# Mutational analysis of a nanobody against a PASTA domain-containing protein

The target was a PASTA domain-containing protein from Actinomycetota, and the sequence used may represent a single domain of it.

Target sequence: MRRILMLLALCAVLAGCGGTYNPPAVPAATPTSPSALTVPDEVGKNAAVALDELHKLGFTNVDLGTVDGHEVVILPQNWTVRTQSAAPGTRLAGAAKIVLGCARNG

The binder was a nanobody (VHH) of 126 residues, numbered here sequentially rather than by an antibody scheme.

Starting sequence: QVQLVESGGGSVQAGGSLRLSCAASGNISSIRLMGWFRQAPGKEREGVAALDGRDGSTYYADSVKGRFTVSLDNAKNTVYLQMNSLKPEDTALYYCAAKARYGGGGYFLAGYIDYWGQGTQVTVSA

Here is the predicted structure of the unmutated complex.
């Protein structure tokens, strides 16, 4: 009786420990499927055109910077896009930040 | 919740001057940028001049710089556009526009404008 109980207790202990049989967590980096807006090529375009195109595509977080460091872009039509923070073809959520580096027309 | 009413449009000979007015009413404390757009026949609406209410800075389309002046009368909540040395290519429907302090983007671009006036016609004869 005592030997059988010890064997049953060992089995009960093994049956009570479920931690090692948890399925692996889904990868913690299950990518949020991008809400798949493709970044266009805006370099060389007028900044007003570029902003309007990005806005129409669904990008809501677009910032214009200046390459001269002393100006802010208020009237985008006076500026040309020289750089963009996300390469053309990149897949981003609509709320992802895009920065366009701009120089004055001229 | 902001209303913009333009006045001062009309016809003038090339080289002449006009002054447009835009009276703002309602929740005007919410406005950051105020100024003017225009739409010429067959063209897209373009920004002309803007004033930043935070620091009084002014900004102009390159095509009007040196000829047009935007200004603000805080007591009357009225923005003005003084247009000098007018050219036939300045012929357009002129809109007062305002961008609110809140929300994304501080750009004076049509897709970012929160409040529009109804427009006033400016016609410049050769």
């Amino acid at each position: 009786m005592r030997r059988i109980l010890m064997l049953l207790a060992l089995c009960a202990v093994l049956a009570g420990c479920g931690g090692t049989y948890n399925p692996p967590a889904v990868p913690a980096a299950t990518p949020t499927s991008p809400s798949a807006l493709t970044v266009p090529d805006e370099v060389g375009k007028n900044a007003a055109v570029a902003l309007d195109e990005l806005h129409k595509l669904g990008f809501t977080n677009v910032d214009l910077g200046t390459v001269d460091g002393h100006e802010v872009v208020i009237l985008p039509q006076n500026w040309t896009v020289r750089t963009q923070s996300a390469a053309p073809g990149t897949r981003l959520a609509g709320a992802a930040k895009i920065v366009l580096g701009c120089a004055r027309n001229g | 919740q902001v209303q913009l009413v333009e006045s001062g449009g009309g016809s003038v000979q090339a080289g002449g001057s006009l002054r447009l007015s835009c009276a703002a009413s309602g929740n005007i404390s919410s406005i950051r940028l105020m100024g003017w757009f225009r739409q010429a026949p067959g063209k897209e609406r373009e920004g002309v001049a803007a004033l930043d209410g935070r620091d009084g800075s002014t900004y102009y389309a390159d095509s009007v710089k040196g000829r047009f002046t935007v200004s603000l009368d805080n007591a009357k909540n009225t923005v003005y556009l003084q247009m000098n040395s007018l050219k036939p290519e300045d012929t357009a429907l002129y809109y007062c526009a305002a961008k609110a302090r809140y929300g994304g983007g501080g750009y004076f671009l049509a897709g970012y404008i929160d409040y529009w006036g109804q427009g006033t016609q400016v016609t410049v004869s050769a």

The site centred on a target loop running from Val73 through Ile74, Leu75 and Pro76 to the polar Gln77 and Asn78. It also took in a helix bearing Ala48, Leu51, Asp52 and His55, and strand residues including Leu64 and Arg104. The starting nanobody met this surface with its three complementarity-determining regions (CDRs) and part of its framework.

In each trial, a script made one mutation in the best design so far, termed the incumbent, and the variant was compared with that design. All structures and binding outcomes described here were computed predictions, not measurements.

## 1. Phe108Val

Phe108Val, in the binder's CDR3, was predicted to bind far worse than the starting design. Phe108 had rested against target Ile74 and Leu75, with a main-chain hydrogen bond to the Ile74 backbone. The valine variant could not be placed reliably on the target, perhaps because its short, branched side chain covered too little of this hydrophobic patch.

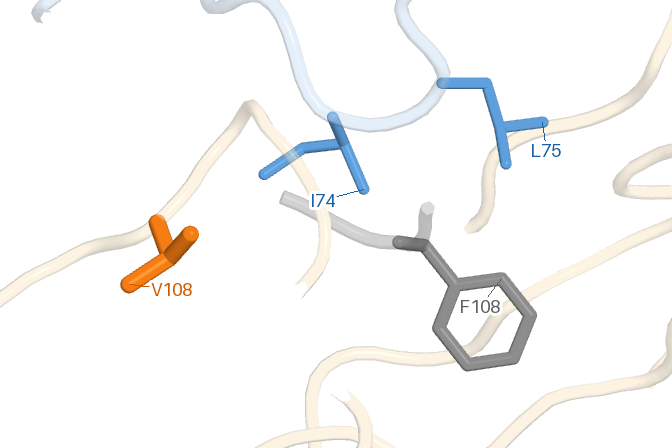
Phe108Val overlaid on the earlier pose, with the old side chain in gray, the new one in orange, and target Ile74 and Leu75 in blue. Each close-up shows one of several predicted models, with close polar atoms joined by dashes; the text counts only contacts that most of the models share.

## 2. Tyr107Leu

With Tyr107Leu, also in CDR3, predicted binding was greatly reduced. The tyrosine had contacted target Leu51, Leu64 and Pro76 and formed a hydrogen bond to the Leu64 backbone. Leucine offered hydrophobic surface but neither the ring nor the hydroxyl, and no dependable binding mode emerged.

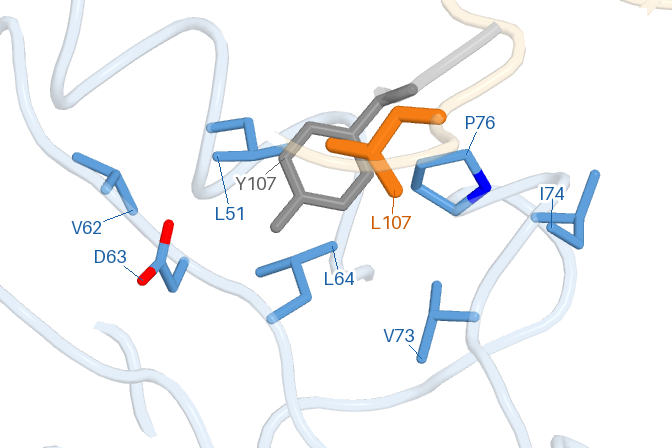
Tyr107Leu among target residues including Leu51, Leu64 and Pro76.

## 3. Tyr59Ile

The CDR2 mutation Tyr59Ile was expected to reduce affinity sharply. Tyr59 had lain against target Ile74 and Leu75, whereas the variant had no well-defined placement. Because isoleucine is strongly nonpolar, hydrophobicity alone appeared insufficient at this position.

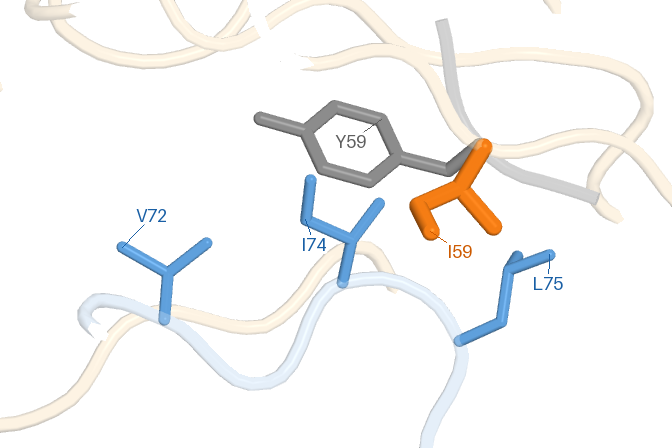
Tyr59Ile beside target Val72, Ile74 and Leu75.

## 4. Phe108Leu

Phe108Leu in CDR3 was predicted to bind worse. Leucine preserved the backbone hydrogen bond with target Ile74 and the contact with Leu75, but no longer packed against Ile74. Binder Leu109 also lost its contact with target Pro76. Leucine therefore seemed only a partial substitute for the broad aromatic ring, and the starting design remained the incumbent.

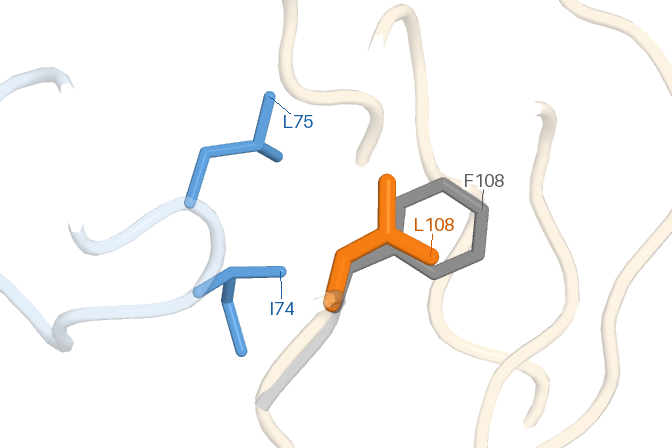
Phe108Leu with target Ile74 and Leu75.

## 5. Gly106Asp

With Gly106Asp in CDR3, predicted binding was improved, and the variant became the incumbent. Glycine and aspartate alike only grazed target Val73 and Ile74, so these contacts did not explain the gain. Aspartate may have restricted the flexibility of the binder's loop while remaining well solvated.

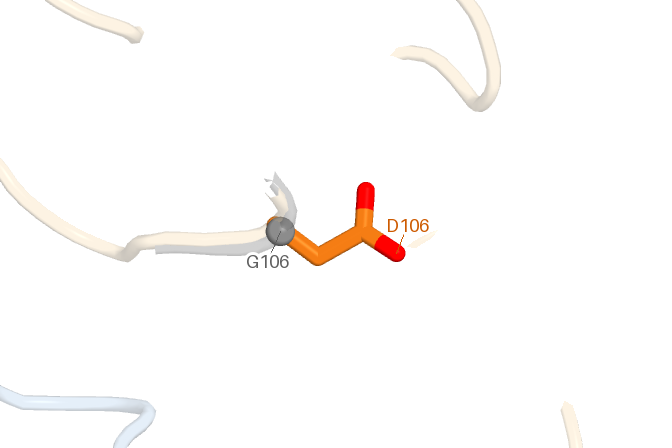
Gly106Asp, with no target residue near enough to be drawn.

## 6. Tyr59Leu

Tyr59Leu in CDR2 was predicted to bind far worse than the incumbent. In that design, Tyr59 reached target Val72 as well as Ile74 and Leu75. Leucine retained only the Ile74 contact, and binder Phe108 stopped packing against Ile74. This suggested that the residue at position 59 influenced how CDR3 sat on the same target loop.

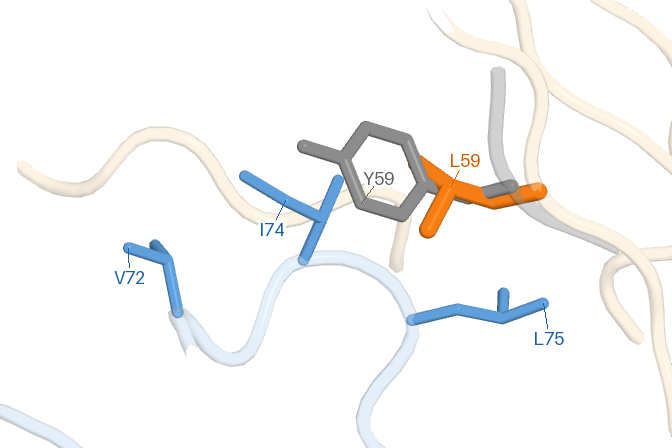
Tyr59Leu next to target Val72, Ile74 and Leu75.

## 7. Ala50Ile

Ala50Ile, in CDR2, was expected to reduce affinity greatly. The alanine had made only marginal contact with target Ile74, and with isoleucine the model gave no reliable arrangement of the complex. There was probably too little room for a larger side chain here.

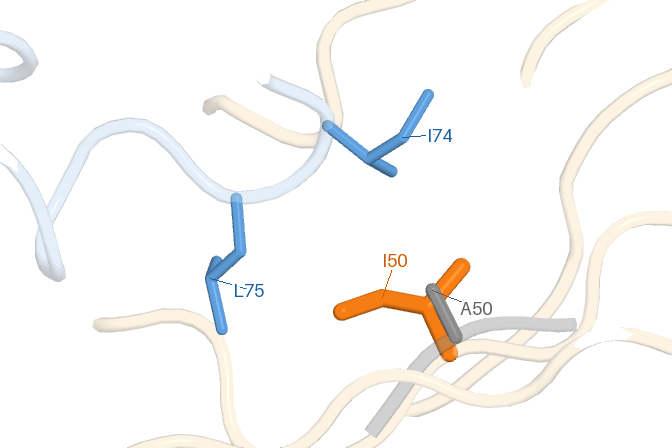
Ala50Ile near target Ile74 and Leu75.

## 8. Phe108Gln

After the CDR3 mutation Phe108Gln, predicted binding was severely reduced. Phenylalanine had covered target Ile74 and Leu75 and paired with the Ile74 backbone, but the variant's position was too uncertain for contacts to be assigned. A flexible, polar amide was presumably a poor match for these aliphatic target side chains.

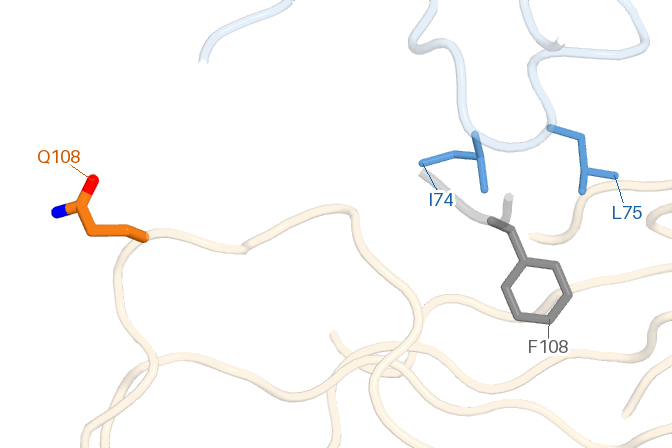
Phe108Gln superimposed on the earlier pose, with target Ile74 and Leu75.

## 9. Phe108Ile

Phe108Ile was predicted to bind far worse. The ring that had met target Ile74 and Leu75 was gone, and no trustworthy placement was obtained. Isoleucine and valine both branch at the beta carbon, unlike the less damaging leucine, so bulk close to the main chain may have hindered the backbone hydrogen bond to the target.

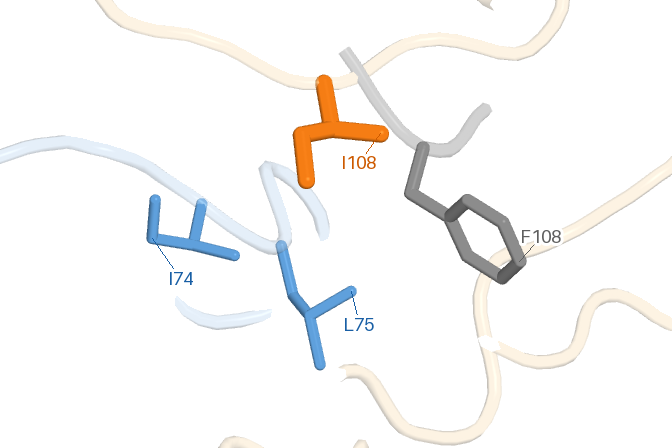
Phe108Ile alongside target Ile74 and Leu75.

## 10. Tyr59Asn

Tyr59Asn in CDR2 was predicted to bind better and was carried forward with Gly106Asp. Asparagine stayed against target Ile74 and Leu75 but gave up Val72. Binder Asp62 also lost both its packing and its backbone hydrogen bond with target Asn78.

These losses did not account for the improvement. Asparagine and tyrosine both carry a flat group with a polar edge, which may have suited this position better than the purely aliphatic isoleucine and leucine.

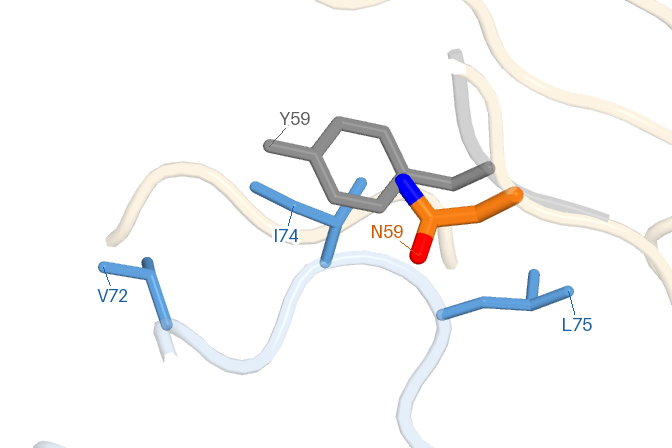
Tyr59Asn with target Val72, Ile74 and Leu75.

## 11. Asp52Leu

Asp52Leu, in the binder's CDR2, was expected to reduce affinity sharply. Either side chain merely brushed target Ile74, leaving the result unexplained by contacts. The aspartate may have supported the shape of CDR2 through polar interactions that leucine could not make.

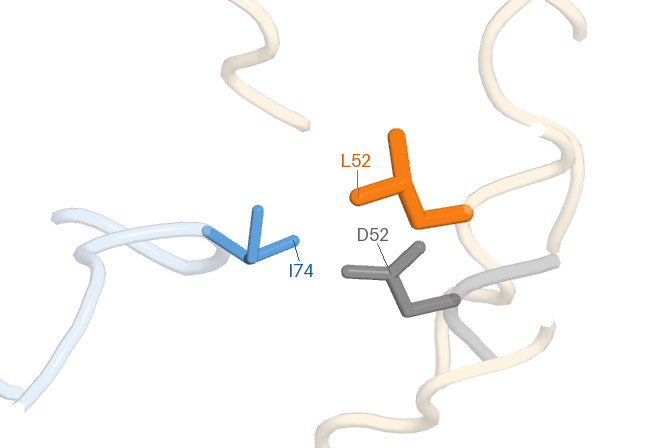
The binder mutation Asp52Leu near target Ile74.

## 12. Ala50Met

With Ala50Met in CDR2, predicted binding was greatly reduced. Methionine packed against target Ile74, which alanine had scarcely reached, but binder Asn59 lost its own contact with that residue. Together with Ala50Ile, this suggested that added bulk at position 50 crowded the interface, even when it created a contact.

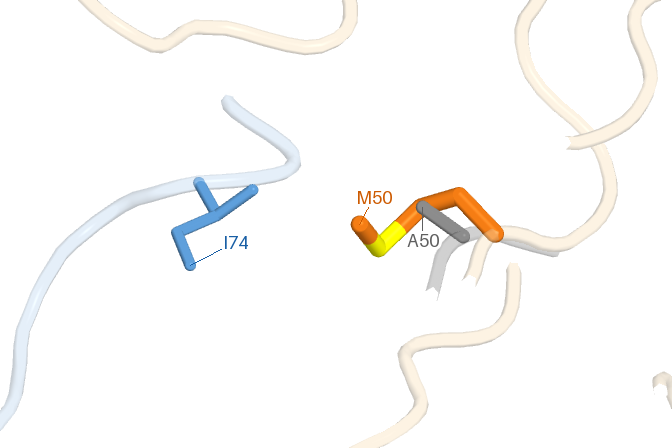
Ala50Met beside target Ile74.

## 13. Asp106Leu

The CDR3 mutation Asp106Leu was predicted to bind worse, and aspartate was retained. Both residues made only glancing contact with target Val73 and Ile74, so the cause was unclear. Leucine may have left hydrophobic surface exposed without gaining any useful packing.

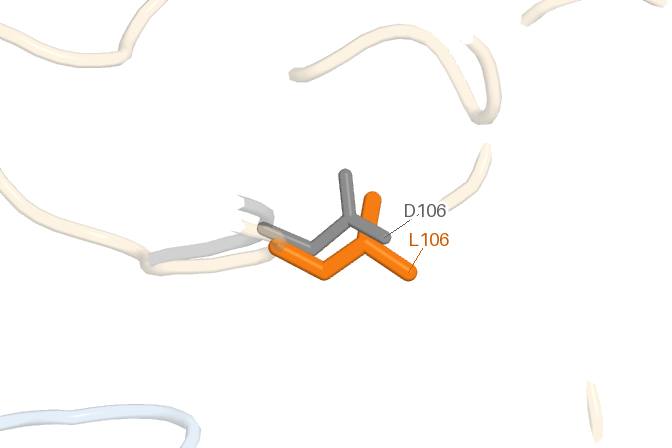
Asp106Leu, with no target residue close enough to appear.

## 14. Tyr107Asn

Tyr107Asn in CDR3 was expected to reduce affinity severely. In the incumbent, Tyr107 lay against target Leu51, Leu64, Val73 and Pro76 and was hydrogen-bonded to the Leu64 backbone. The variant adopted no clear binding mode. Although asparagine can form hydrogen bonds, it was probably too short to reach that backbone or fill the space left by the ring.

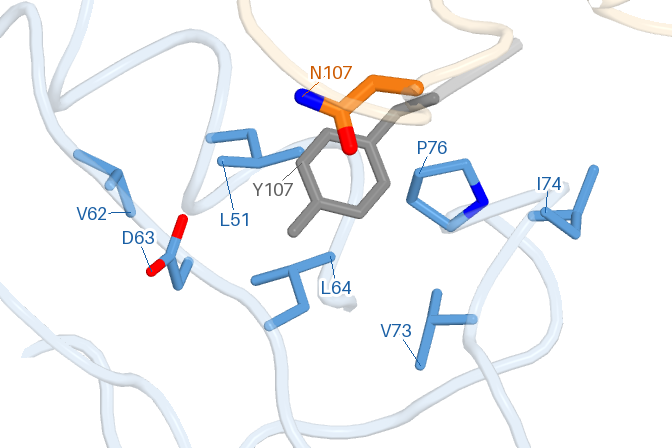
Tyr107Asn overlaid on the earlier pose, with target residues including Leu51, Leu64, Val73 and Pro76.

## 15. Asn59Lys

Asn59Lys in CDR2 was predicted to bind far worse. Like asparagine, lysine contacted target Ile74 and Leu75, but it also brought a positive charge close to target Arg104. The nanobody shifted, separating binder Tyr107 from target Val73 and binder Tyr112 from target Leu51. Charge repulsion was a plausible cause, although the longer side chain may also have contributed.

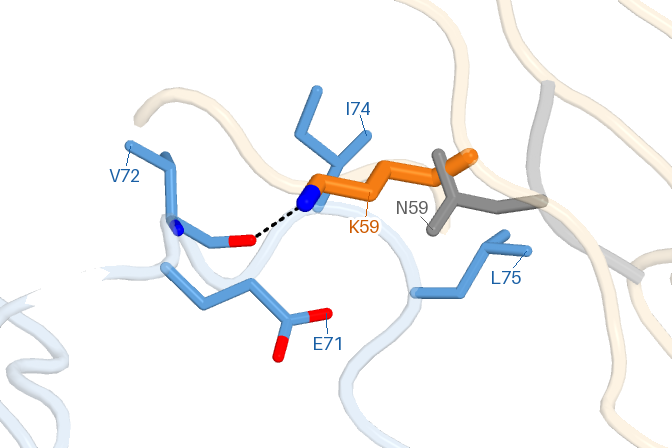
Asn59Lys with target Glu71, Val72, Ile74 and Leu75.

## 16. Tyr107Leu

When Tyr107Leu was made in the incumbent carrying Gly106Asp/Tyr59Asn, predicted binding was greatly reduced. The mutation removed the side chain that had bonded to the target's Leu64 backbone and nestled among Leu51, Leu64, Val73 and Pro76. As in trial 2, the complex could not be modelled reliably, suggesting that the intervening mutations had not relieved the dependence on this tyrosine.

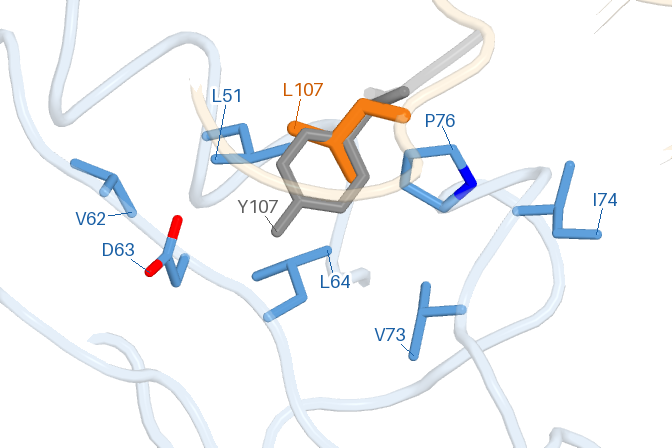
Tyr107Leu amid target residues including Leu51, Leu64, Val73 and Pro76.

## 17. Gly111Tyr

Gly111Tyr in CDR3 was expected to enhance affinity, and the variant became the incumbent. Glycine had made no consistent contact with the target, whereas the new tyrosine lay against His55 on the target helix. Neighbouring binder Tyr112 also gained packing and a hydrogen bond with His55, while both Tyr107 and Tyr112 lost contact with target Leu51. Histidine offers an aromatic face as well as hydrogen-bonding nitrogens, and engaging it apparently outweighed those losses.

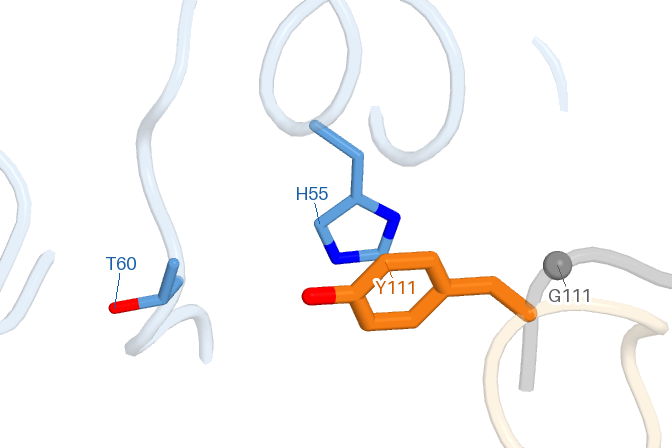
Gly111Tyr with target His55 and Thr60.

## Final design and the preferences of the target

The best design carried Tyr59Asn/Gly106Asp/Gly111Tyr. It was predicted to bind far better than the starting nanobody, and its interface was modelled with confidence.

Final sequence: QVQLVESGGGSVQAGGSLRLSCAASGNISSIRLMGWFRQAPGKEREGVAALDGRDGSTNYADSVKGRFTVSLDNAKNTVYLQMNSLKPEDTALYYCAAKARYGGGDYFLAYYIDYWGQGTQVTVSA

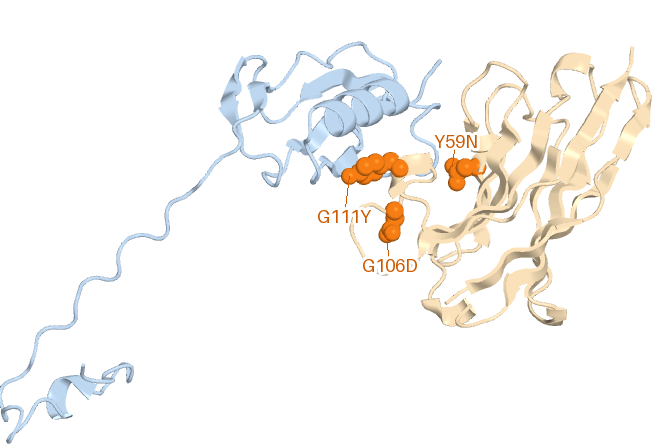
The whole final complex, with the target in pale blue, the binder in pale orange, and the side chains that differ from the start as orange spheres.

The predictions favored a binder that closely surrounded the target's hydrophobic loop. Binder Phe108 covered target Ile74 and Leu75 and paired with the Ile74 backbone, while binder Tyr107 contacted target Leu64, Val73 and Pro76 and bonded to the Leu64 backbone. Every replacement tried at these positions reduced predicted binding, although no other aromatic residue was tested.

Around this core, the predictions favored a compact, neutral, polar asparagine at binder position 59, a small alanine at 50 and aspartate at 52 and 106. Tyrosine was preferred at 111, where it joined Tyr112 against target His55. Further contacts came from positions that were never mutated: binder Leu33 met target Ile74, binder Leu109 met target Ala48, Leu51 and Pro76, and framework Gly47 and Tyr60 made backbone hydrogen bonds to target Gln77 and Asn78, respectively.

The changes to avoid, according to the predictions, were loss of the rings at binder positions 107 and 108, added bulk at 50, aliphatic or positively charged side chains at 59, and leucine in place of aspartate at 52 or 106. Although the site was largely hydrophobic, the predictions favored side chains matched to each position in shape and polarity over a general increase in hydrophobicity.